# A nanobody against a BadM/Rrf2 family regulator

How does a binder cover a hydrophobic patch that is bordered by charges and formed partly by the end of a chain? Burying carbon is usually favorable, but polar groups buried along with it need partners to replace the water they lose. This was the problem posed by a site on a BadM/Rrf2 family transcriptional regulator from Candidatus Kryptonia, whose sequence here may be a single domain.

The target sequence: MPALLSKTTEYGIRAVLYIALNSSKYITTKEIAKELKIPKHFLAKVIQKLVRSKIIYSRRGRNGGFVLRKSPDKLKIIDVVLALEGDELFKKCVLGLPNCSDENPCSVHQNWSVIREQIKQMLSERTLKELLDGEVRI

The starting nanobody (VHH): EVQLVESGGGLVQTGDSLRLSCAASGSTSFILAMAWFRQAPGKQRELVARVRVFGKSEYADFAKVRFTISRDTAKQTVYLQMSSLRPEDTAVYYCAVNVNFLNYWGQGTQVTVSS

The two are predicted to dock like this:
Amino acid sequence: MPALLSKTTEYGIRAVLYIALNSSKYITTKEIAKELKIPKHFLAKVIQKLVRSKIIYSRRGRNGGFVLRKSPDKLKIIDVVLALEGDELFKKCVLGLPNCSDENPCSVHQNWSVIREQIKQMLSERTLKELLDGEVRI
Amino acid sequence: EVQLVESGGGLVQTGDSLRLSCAASGSTSFILAMAWFRQAPGKQRELVARVRVFGKSEYADFAKVRFTISRDTAKQTVYLQMSSLRPEDTAVYYCAVNVNFLNYWGQGTQVTVSS
Repeated sequence: MPALLSKTTEYGIRAVLYIALNSSKYITTKEIAKELKIPKHFLAKVIQKLVRSKIIYSRRGRNGGFVLRKSPDKLKIIDVVLALEGDELFKKCVLGLPNCSDENPCSVHQNWSVIREQIKQMLSERTLKELLDGEVRI
Repeated sequence: EVQLVESGGGLVQTGDSLRLSCAASGSTSFILAMAWFRQAPGKQRELVARVRVFGKSEYADFAKVRFTISRDTAKQTVYLQMSSLRPEDTAVYYCAVNVNFLNYWGQGTQVTVSS
């Protein structure tokens, strides 16, 4: 299984999808955690990143919860990925060398930067709706 | 695990209307699409209508005018309203639902349109 993205990002994308599917109401952390079968404390950290990055809105109170900030036809997949992985995902050296950068490349950095840019472009071209339209095959 | 319960089929006359229903139950939190297909004797199964969770309804050419797909999100139920039925609409009609990127199929309900 290709593990380019972290488990945090995997569960964050699933949480975003679940919230999108239930957009007529605010969805609680408890409900999402139950549905995704993960600990609430792990999901709380995922949700915090999504709120901080303005992917979802939080509303407090007994009838509170979360809703998407953008509709699924406008929510770019790259924005969710960056919210969960951080800006450095597309700046890191693939070998993890501390001095490797665009300004001080290691021996494989140029090849990696081409691949990295293609991955970034691929994620930038898709909204949540477009991803579902391509992967839901009925 | 997802179960689909279809209803509303039967024997009708040319020009009649029918409404098919399909209720999804079980692990239905991630329904991403709902659709109706049909299969006449000796023919391949064909799409009648589909609704994607964030999309508009889509119809086969033969269905665009006479049939309407709709969903009730609260009941996780999809409907096919069929009007001006013709003998060539005679087929087994199947509900299909995509849940979490997996397709599930109903057992089918017979629609027979007599002359």

All structures and binding changes here were computed by a predictive model, and none was measured. Each mutant was made from, and compared with, the best design so far, called the parent sequence. Numbering is sequential along each chain and follows no antibody scheme.

## 1. Phe101 and Asn103

The first mutant changed phenylalanine 101 to tyrosine and asparagine 103 to serine, both in CDR3. Phe101 had rested against the target's Leu132, Glu135 and Val136, while Asn103 hydrogen-bonded to the backbone of Arg137 and touched Ile138.

The pair was predicted to weaken binding. Tyr101 lay against the target's Arg137 instead, and Ser103 made no hydrogen bond and hardly reached the tail. Either the displaced ring or the lost bond could have been responsible.

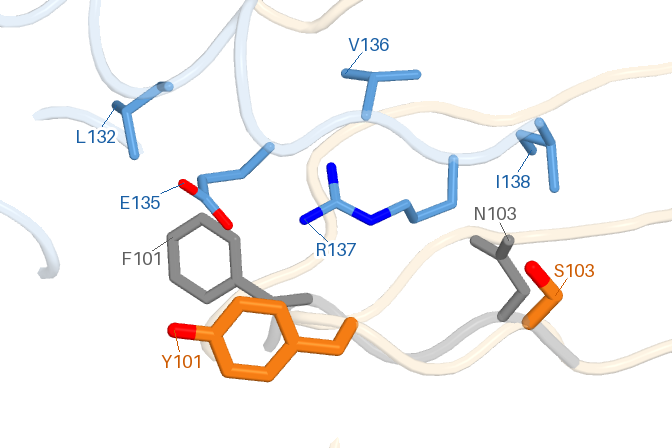
Phenylalanine 101 to tyrosine and asparagine 103 to serine, with old side chains gray, new ones orange, and the target's Leu132 and Glu135 through Ile138 blue. Here and below, any dashes link polar atoms that lie close in one sampled model; the description keeps to bonds found in a majority of the models.

## 2. Leu32 and Arg50

Next came leucine 32 to methionine in CDR1 and arginine 50 to valine in CDR2. Leu32 had sat among the target's Leu17, Leu21 and Val136, and Arg50 donated a hydrogen bond to the backbone of Ile138.

This mutant ranked far lower, with no reliable binding pose. Valine cannot supply that hydrogen bond, and methionine is longer and more flexible than leucine, but their effects could not be separated.

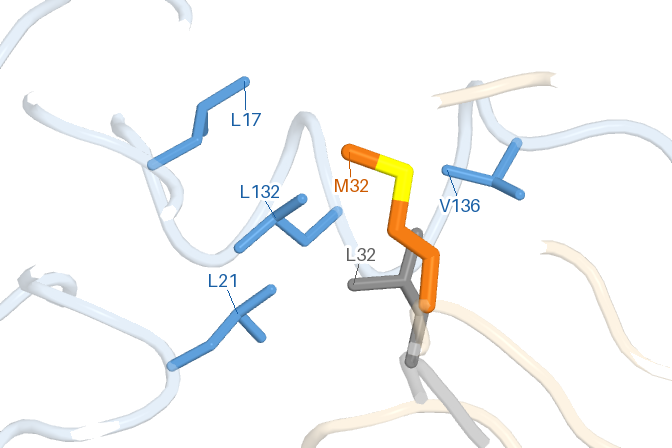
Leucine 32 to methionine, with the target's Leu17, Leu21, Leu132 and Val136.

## 3. Leu32

A single substitution, leucine 32 to isoleucine, reshaped the side chain facing the target's Leu17, Leu21 and Val136 without changing its size.

It scored far below the parent sequence, and the complex could not be modelled with confidence. Isoleucine branches one carbon closer to the backbone, so shape probably mattered here as well as hydrophobicity.

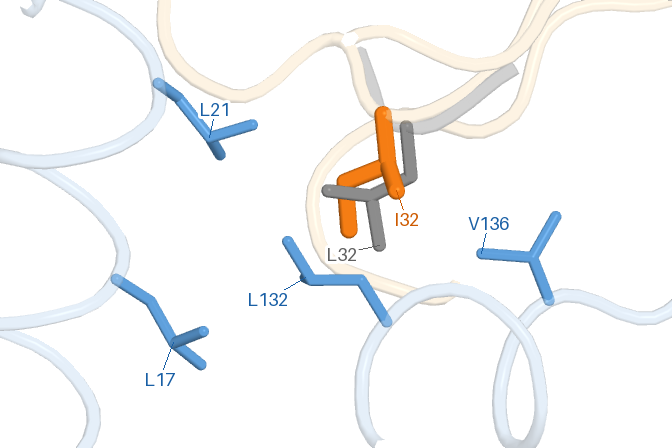
Leucine 32 to isoleucine, with the target's Leu17, Leu21, Leu132 and Val136.

## 4. Ser29

In CDR1, serine 29 to alanine removed a hydroxyl from a residue that touched the target's Tyr18 and hydrogen-bonded to Glu35.

Predicted binding was essentially unchanged, and the parent sequence was kept. Ala29 still lay against both residues. The hydrogen bond was apparently worth little, as is common where water can substitute.

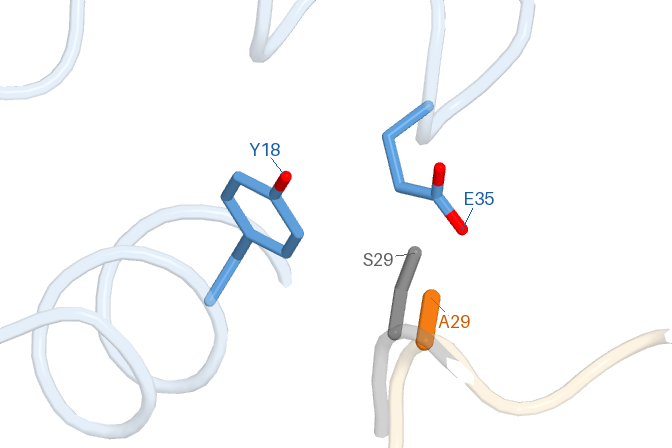
Serine 29 to alanine, with the target's Tyr18 and Glu35.

## 5. Leu32 and Val97

Leucine 32 to isoleucine was combined with valine 97 to aspartate in CDR3. Leu32 occupied the target's leucine-rich patch, whereas Val97 only grazed Ile138.

The result was a much poorer predicted binder with no dependable pose. Isoleucine alone had already done as much, so little could be concluded about the aspartate.

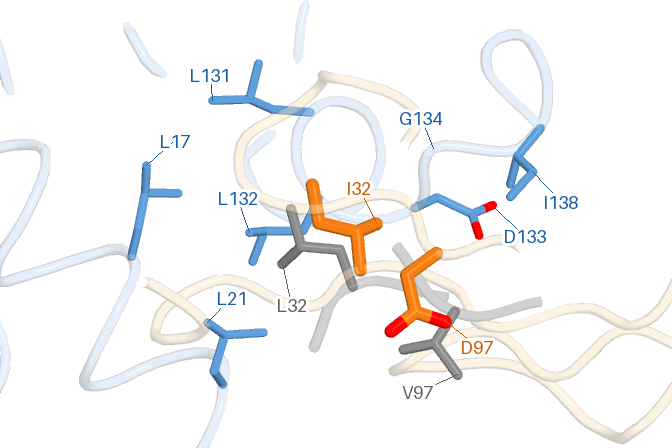
Leucine 32 to isoleucine and valine 97 to aspartate, with the target's Leu17, Leu21, Leu131 through Gly134, and Ile138.

## 6. Arg50

Arginine 50 to leucine put a hydrocarbon in place of the side chain that hydrogen-bonded to the backbone of the target's Ile138.

The mutant ranked worse. Leu50 did touch Ile138, and the binder's Arg52 and Asn98 found new backbone hydrogen bonds, but contacts of Leu32, Phe54 and Phe101 were lost. Ile138 ends the modelled chain, so a positively charged donor plausibly suited its terminal carboxylate better.

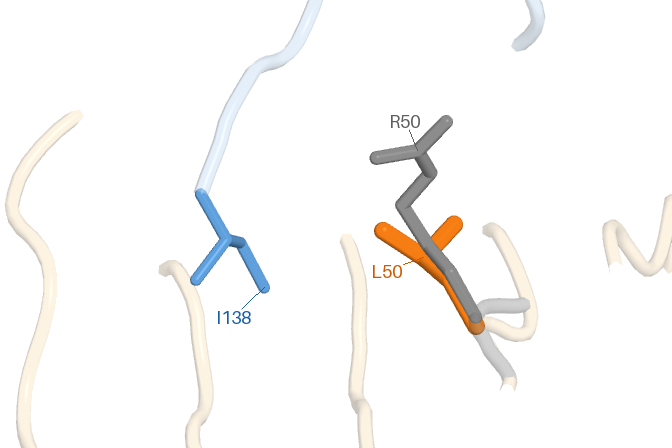
Arginine 50 to leucine beside the target's Ile138, with the old binder laid onto the new pose.

## 7. Ala35

Alanine 35 to threonine enlarged a residue at the end of the nanobody's CDR1 that had only brushed the target's Ile138.

It ranked far worse and gave no trustworthy pose. So marginal a contact did not explain the loss, though a branched side chain may have crowded its neighbors.

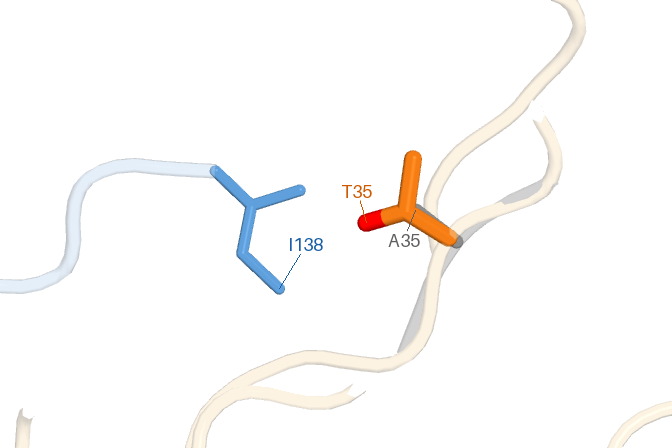
Alanine 35 to threonine near the target's Ile138, with the mutant laid onto the earlier design's pose.

## 8. Phe30 and Arg50

This mutant paired phenylalanine 30 to tyrosine in CDR1 with arginine 50 to serine. Phe30 had lain across the target's Leu17, Tyr18 and Leu21, and Arg50 held the backbone of Ile138.

Together they were predicted to weaken binding greatly, leaving the pose uncertain. The tyrosine hydroxyl may have lacked a partner, and serine was probably too short to reach the tail, but neither was tested alone.

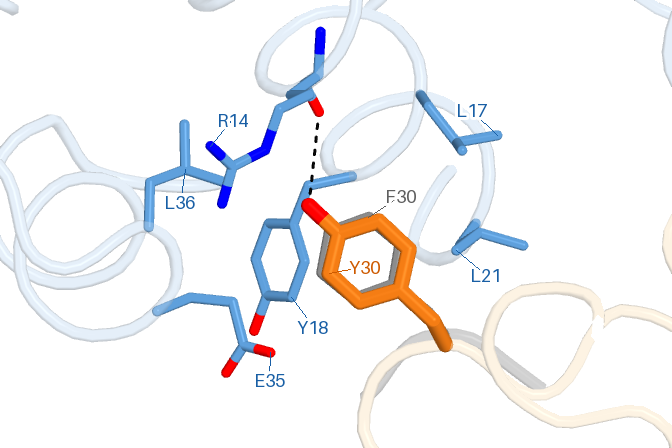
Phenylalanine 30 to tyrosine, with the target's Arg14, Leu17, Tyr18, Leu21, Glu35 and Leu36.

## 9. Gly55

Glycine 55 to tyrosine added an aromatic ring in CDR2, where the glycine had made only glancing contact with the target's Lys129.

The mutant scored far below the parent sequence, and no convincing complex emerged. The ring may have been too bulky for this charged edge of the site.

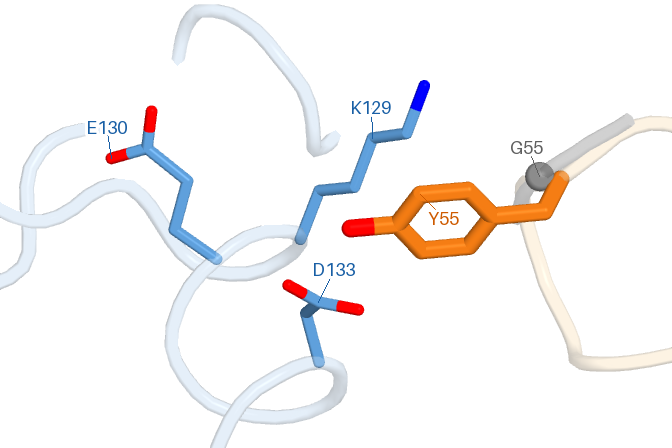
Glycine 55 to tyrosine, with the target's Lys129, Glu130 and Asp133.

## 10. Gly55

Glycine 55 to serine placed a small polar side chain at the same spot, just within reach of the target's Lys129.

This mutant ranked higher and became the parent sequence. Ser55 hydrogen-bonded to the target's Asp133. A short hydroxyl could apparently meet the carboxylate without crowding, which suggested that tyrosine's problem had been its size.

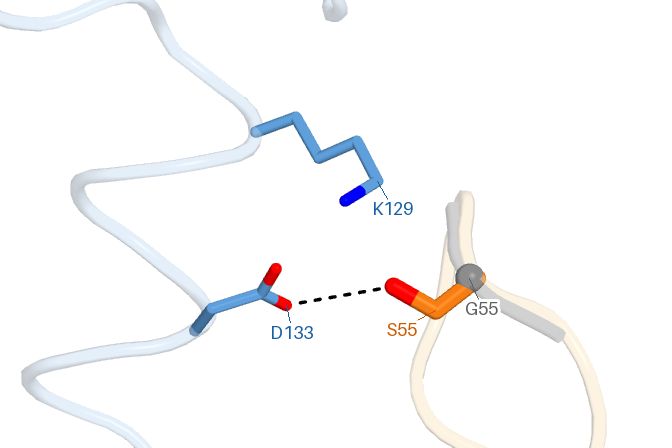
Glycine 55 to serine, with the target's Lys129 and Asp133.

## 11. Phe101

Phenylalanine 101 to tryptophan expanded the ring that sat against the target's Leu132, Glu135 and Val136.

Predicted binding weakened sharply, and the nanobody could not be placed reliably. Along with the displaced tyrosine in mutant 1, this suggested little room for anything beyond a plain phenyl ring.

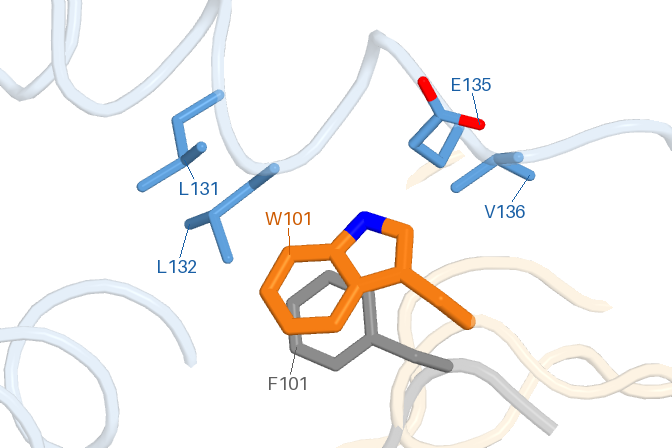
Phenylalanine 101 to tryptophan, with the target's Leu131, Leu132, Glu135 and Val136.

## 12. Ser29 and Phe30

Serine 29 to alanine was now joined by phenylalanine 30 to leucine. Ser29 touched the target's Tyr18 and bonded to Glu35, while Phe30 contacted Leu17, Tyr18, Leu21 and Leu36.

The mutant was a better predicted binder, and both substitutions entered the parent sequence. Ala29 stayed against Tyr18 and Glu35, and Leu30 kept Leu17, Tyr18 and Leu36 while trading Leu21 for Arg14. Elsewhere, the binder's Phe101 reached Leu17 as Leu32 left it, and Arg52 gained a bond to the Val136 backbone.

Because alanine had been neutral in an earlier background, leucine was the likelier cause, although it was never tested alone. It may have fitted the helical surface better than a flat ring.

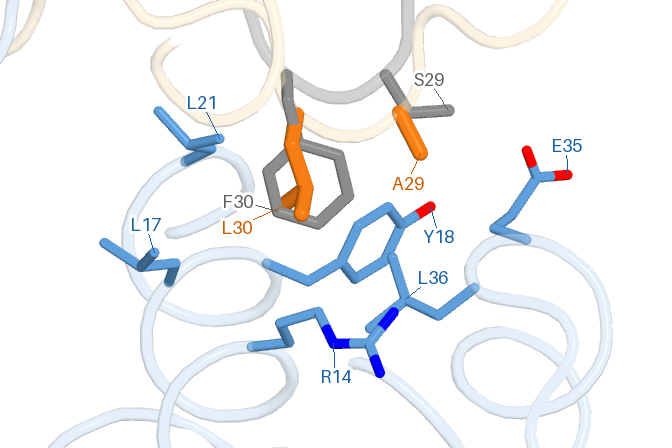
Phenylalanine 30 to leucine and serine 29 to alanine, with the target's Arg14, Leu17, Tyr18, Leu21, Glu35 and Leu36.

## 13. Leu30

Leucine 30 to valine shortened the side chain spanning the target's Arg14, Leu17, Tyr18 and Leu36.

It ranked far lower. Val30 touched only Leu17 and Leu21, and probably lacked the length to reach Tyr18 and Leu36, as phenylalanine and leucine both had.

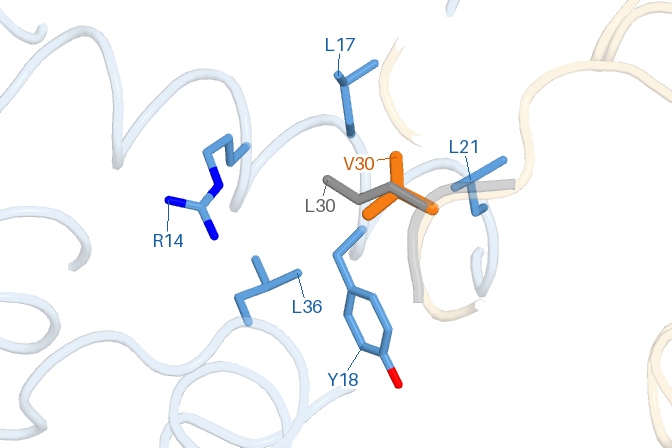
Leucine 30 to valine, with the target's Arg14, Leu17, Tyr18, Leu21 and Leu36.

## 14. Asn98

In CDR3, asparagine 98 to valine made a residue lying against the target's Val136 hydrophobic.

The substitution was predicted to weaken binding. Val98 kept Val136 and added Ile138, but the binder's Asn103 lost its contact with Ile138. The new packing may simply have come at a neighbor's expense.

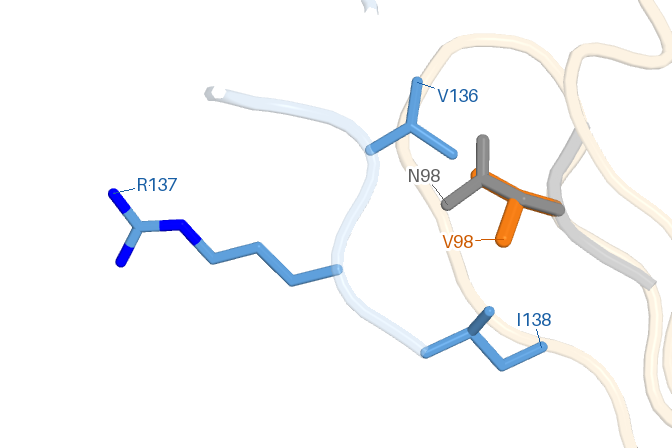
Asparagine 98 to valine, with the target's Val136, Arg137 and Ile138.

## 15. Leu32

Leucine 32 to isoleucine was tried in the current parent sequence, where Leu32 contacted the target's Leu21, Leu132 and Val136.

It ranked worse, though less severely than in mutant 3. This time a pose held, with Ile32 exchanging Leu21 for Leu17 and the binder's Phe101 losing Leu17. The earlier branch point again seemed to be a poorer fit.

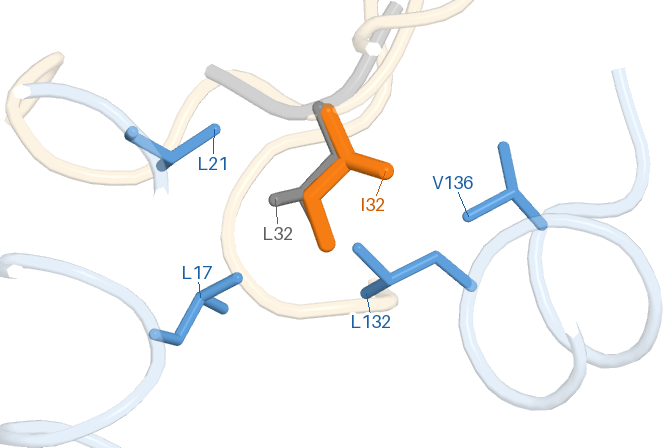
Leucine 32 to isoleucine, with the target's Leu17, Leu21, Leu132 and Val136.

## 16. Asn98 and Asn100

Asparagine 98 to glutamine was combined with asparagine 100 to serine in CDR3. Asn98 had touched the target's Val136, and Asn100 had only skimmed Arg14.

The mutant scored far below the parent sequence. Gln98 hydrogen-bonded to the backbone of the target's Glu135 and Arg137 and lay along the tail, while Ser100 made no stable contact. However, the binder's Leu32 and Arg52 both let go of Val136, and Leu30 lost Arg14. The longer amide may have shifted the tail, but the serine could also have contributed.

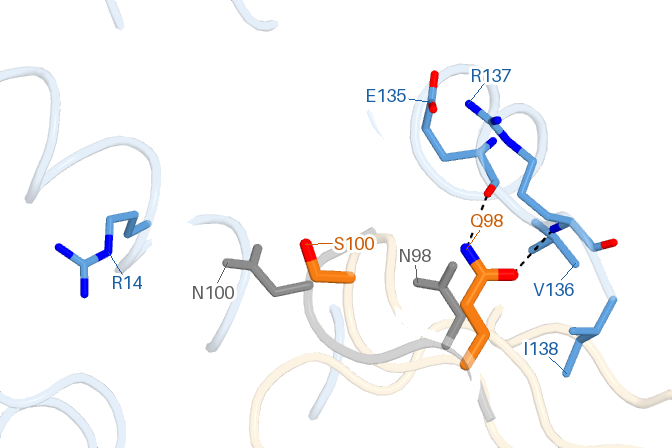
Asparagine 98 to glutamine and asparagine 100 to serine, with the target's Arg14 and Glu135 through Ile138.

## The resulting design

The best design was mutant 12, carrying serine 29 to alanine, phenylalanine 30 to leucine and glycine 55 to serine. It ranked far higher than the starting nanobody, although its modelled interface was only moderately confident.

Its sequence: EVQLVESGGGLVQTGDSLRLSCAASGSTALILAMAWFRQAPGKQRELVARVRVFSKSEYADFAKVRFTISRDTAKQTVYLQMSSLRPEDTAVYYCAVNVNFLNYWGQGTQVTVSS

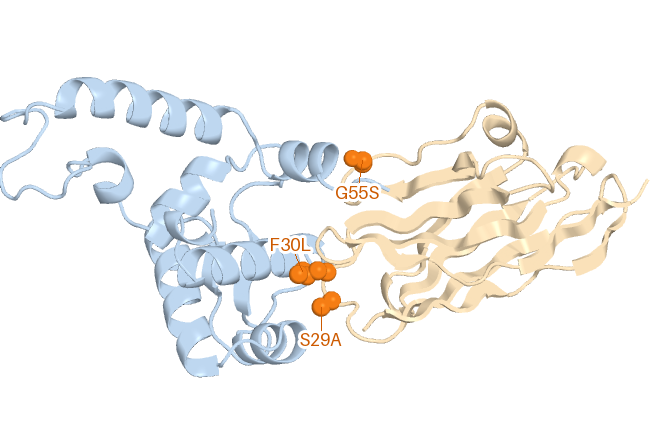
The whole final complex, with the target pale blue, the binder pale orange, and side chains that differ from the start as orange spheres.

## What this target wants

The predictions favored hydrophobic side chains of particular shapes at the center. Leucine suited binder position 30, against the target's Leu17, Tyr18 and Leu36, and position 32, against Leu21, Leu132 and Val136. Phenylalanine suited position 101, between the target's Leu17 and its tail. The binder's Val53 and Phe54 covered the area around Leu21 but were never varied.

At the edges, the predictions favored hydrogen-bond donors: serine at 55 for the target's Asp133 and arginine at 50 for the Ile138 backbone. The binder's Arg52 and Asn103 also held the tail's backbone, though neither was tested alone. Asparagine remained the preferred residue at 98, and either serine or alanine served at 29.

The predictions argued against branching next to the backbone at 30, 32, 35 and 98, against larger rings at 55 and 101, and against replacing Arg50 with a hydrophobe. New contacts with the tail did not improve predicted binding when existing ones were lost in exchange.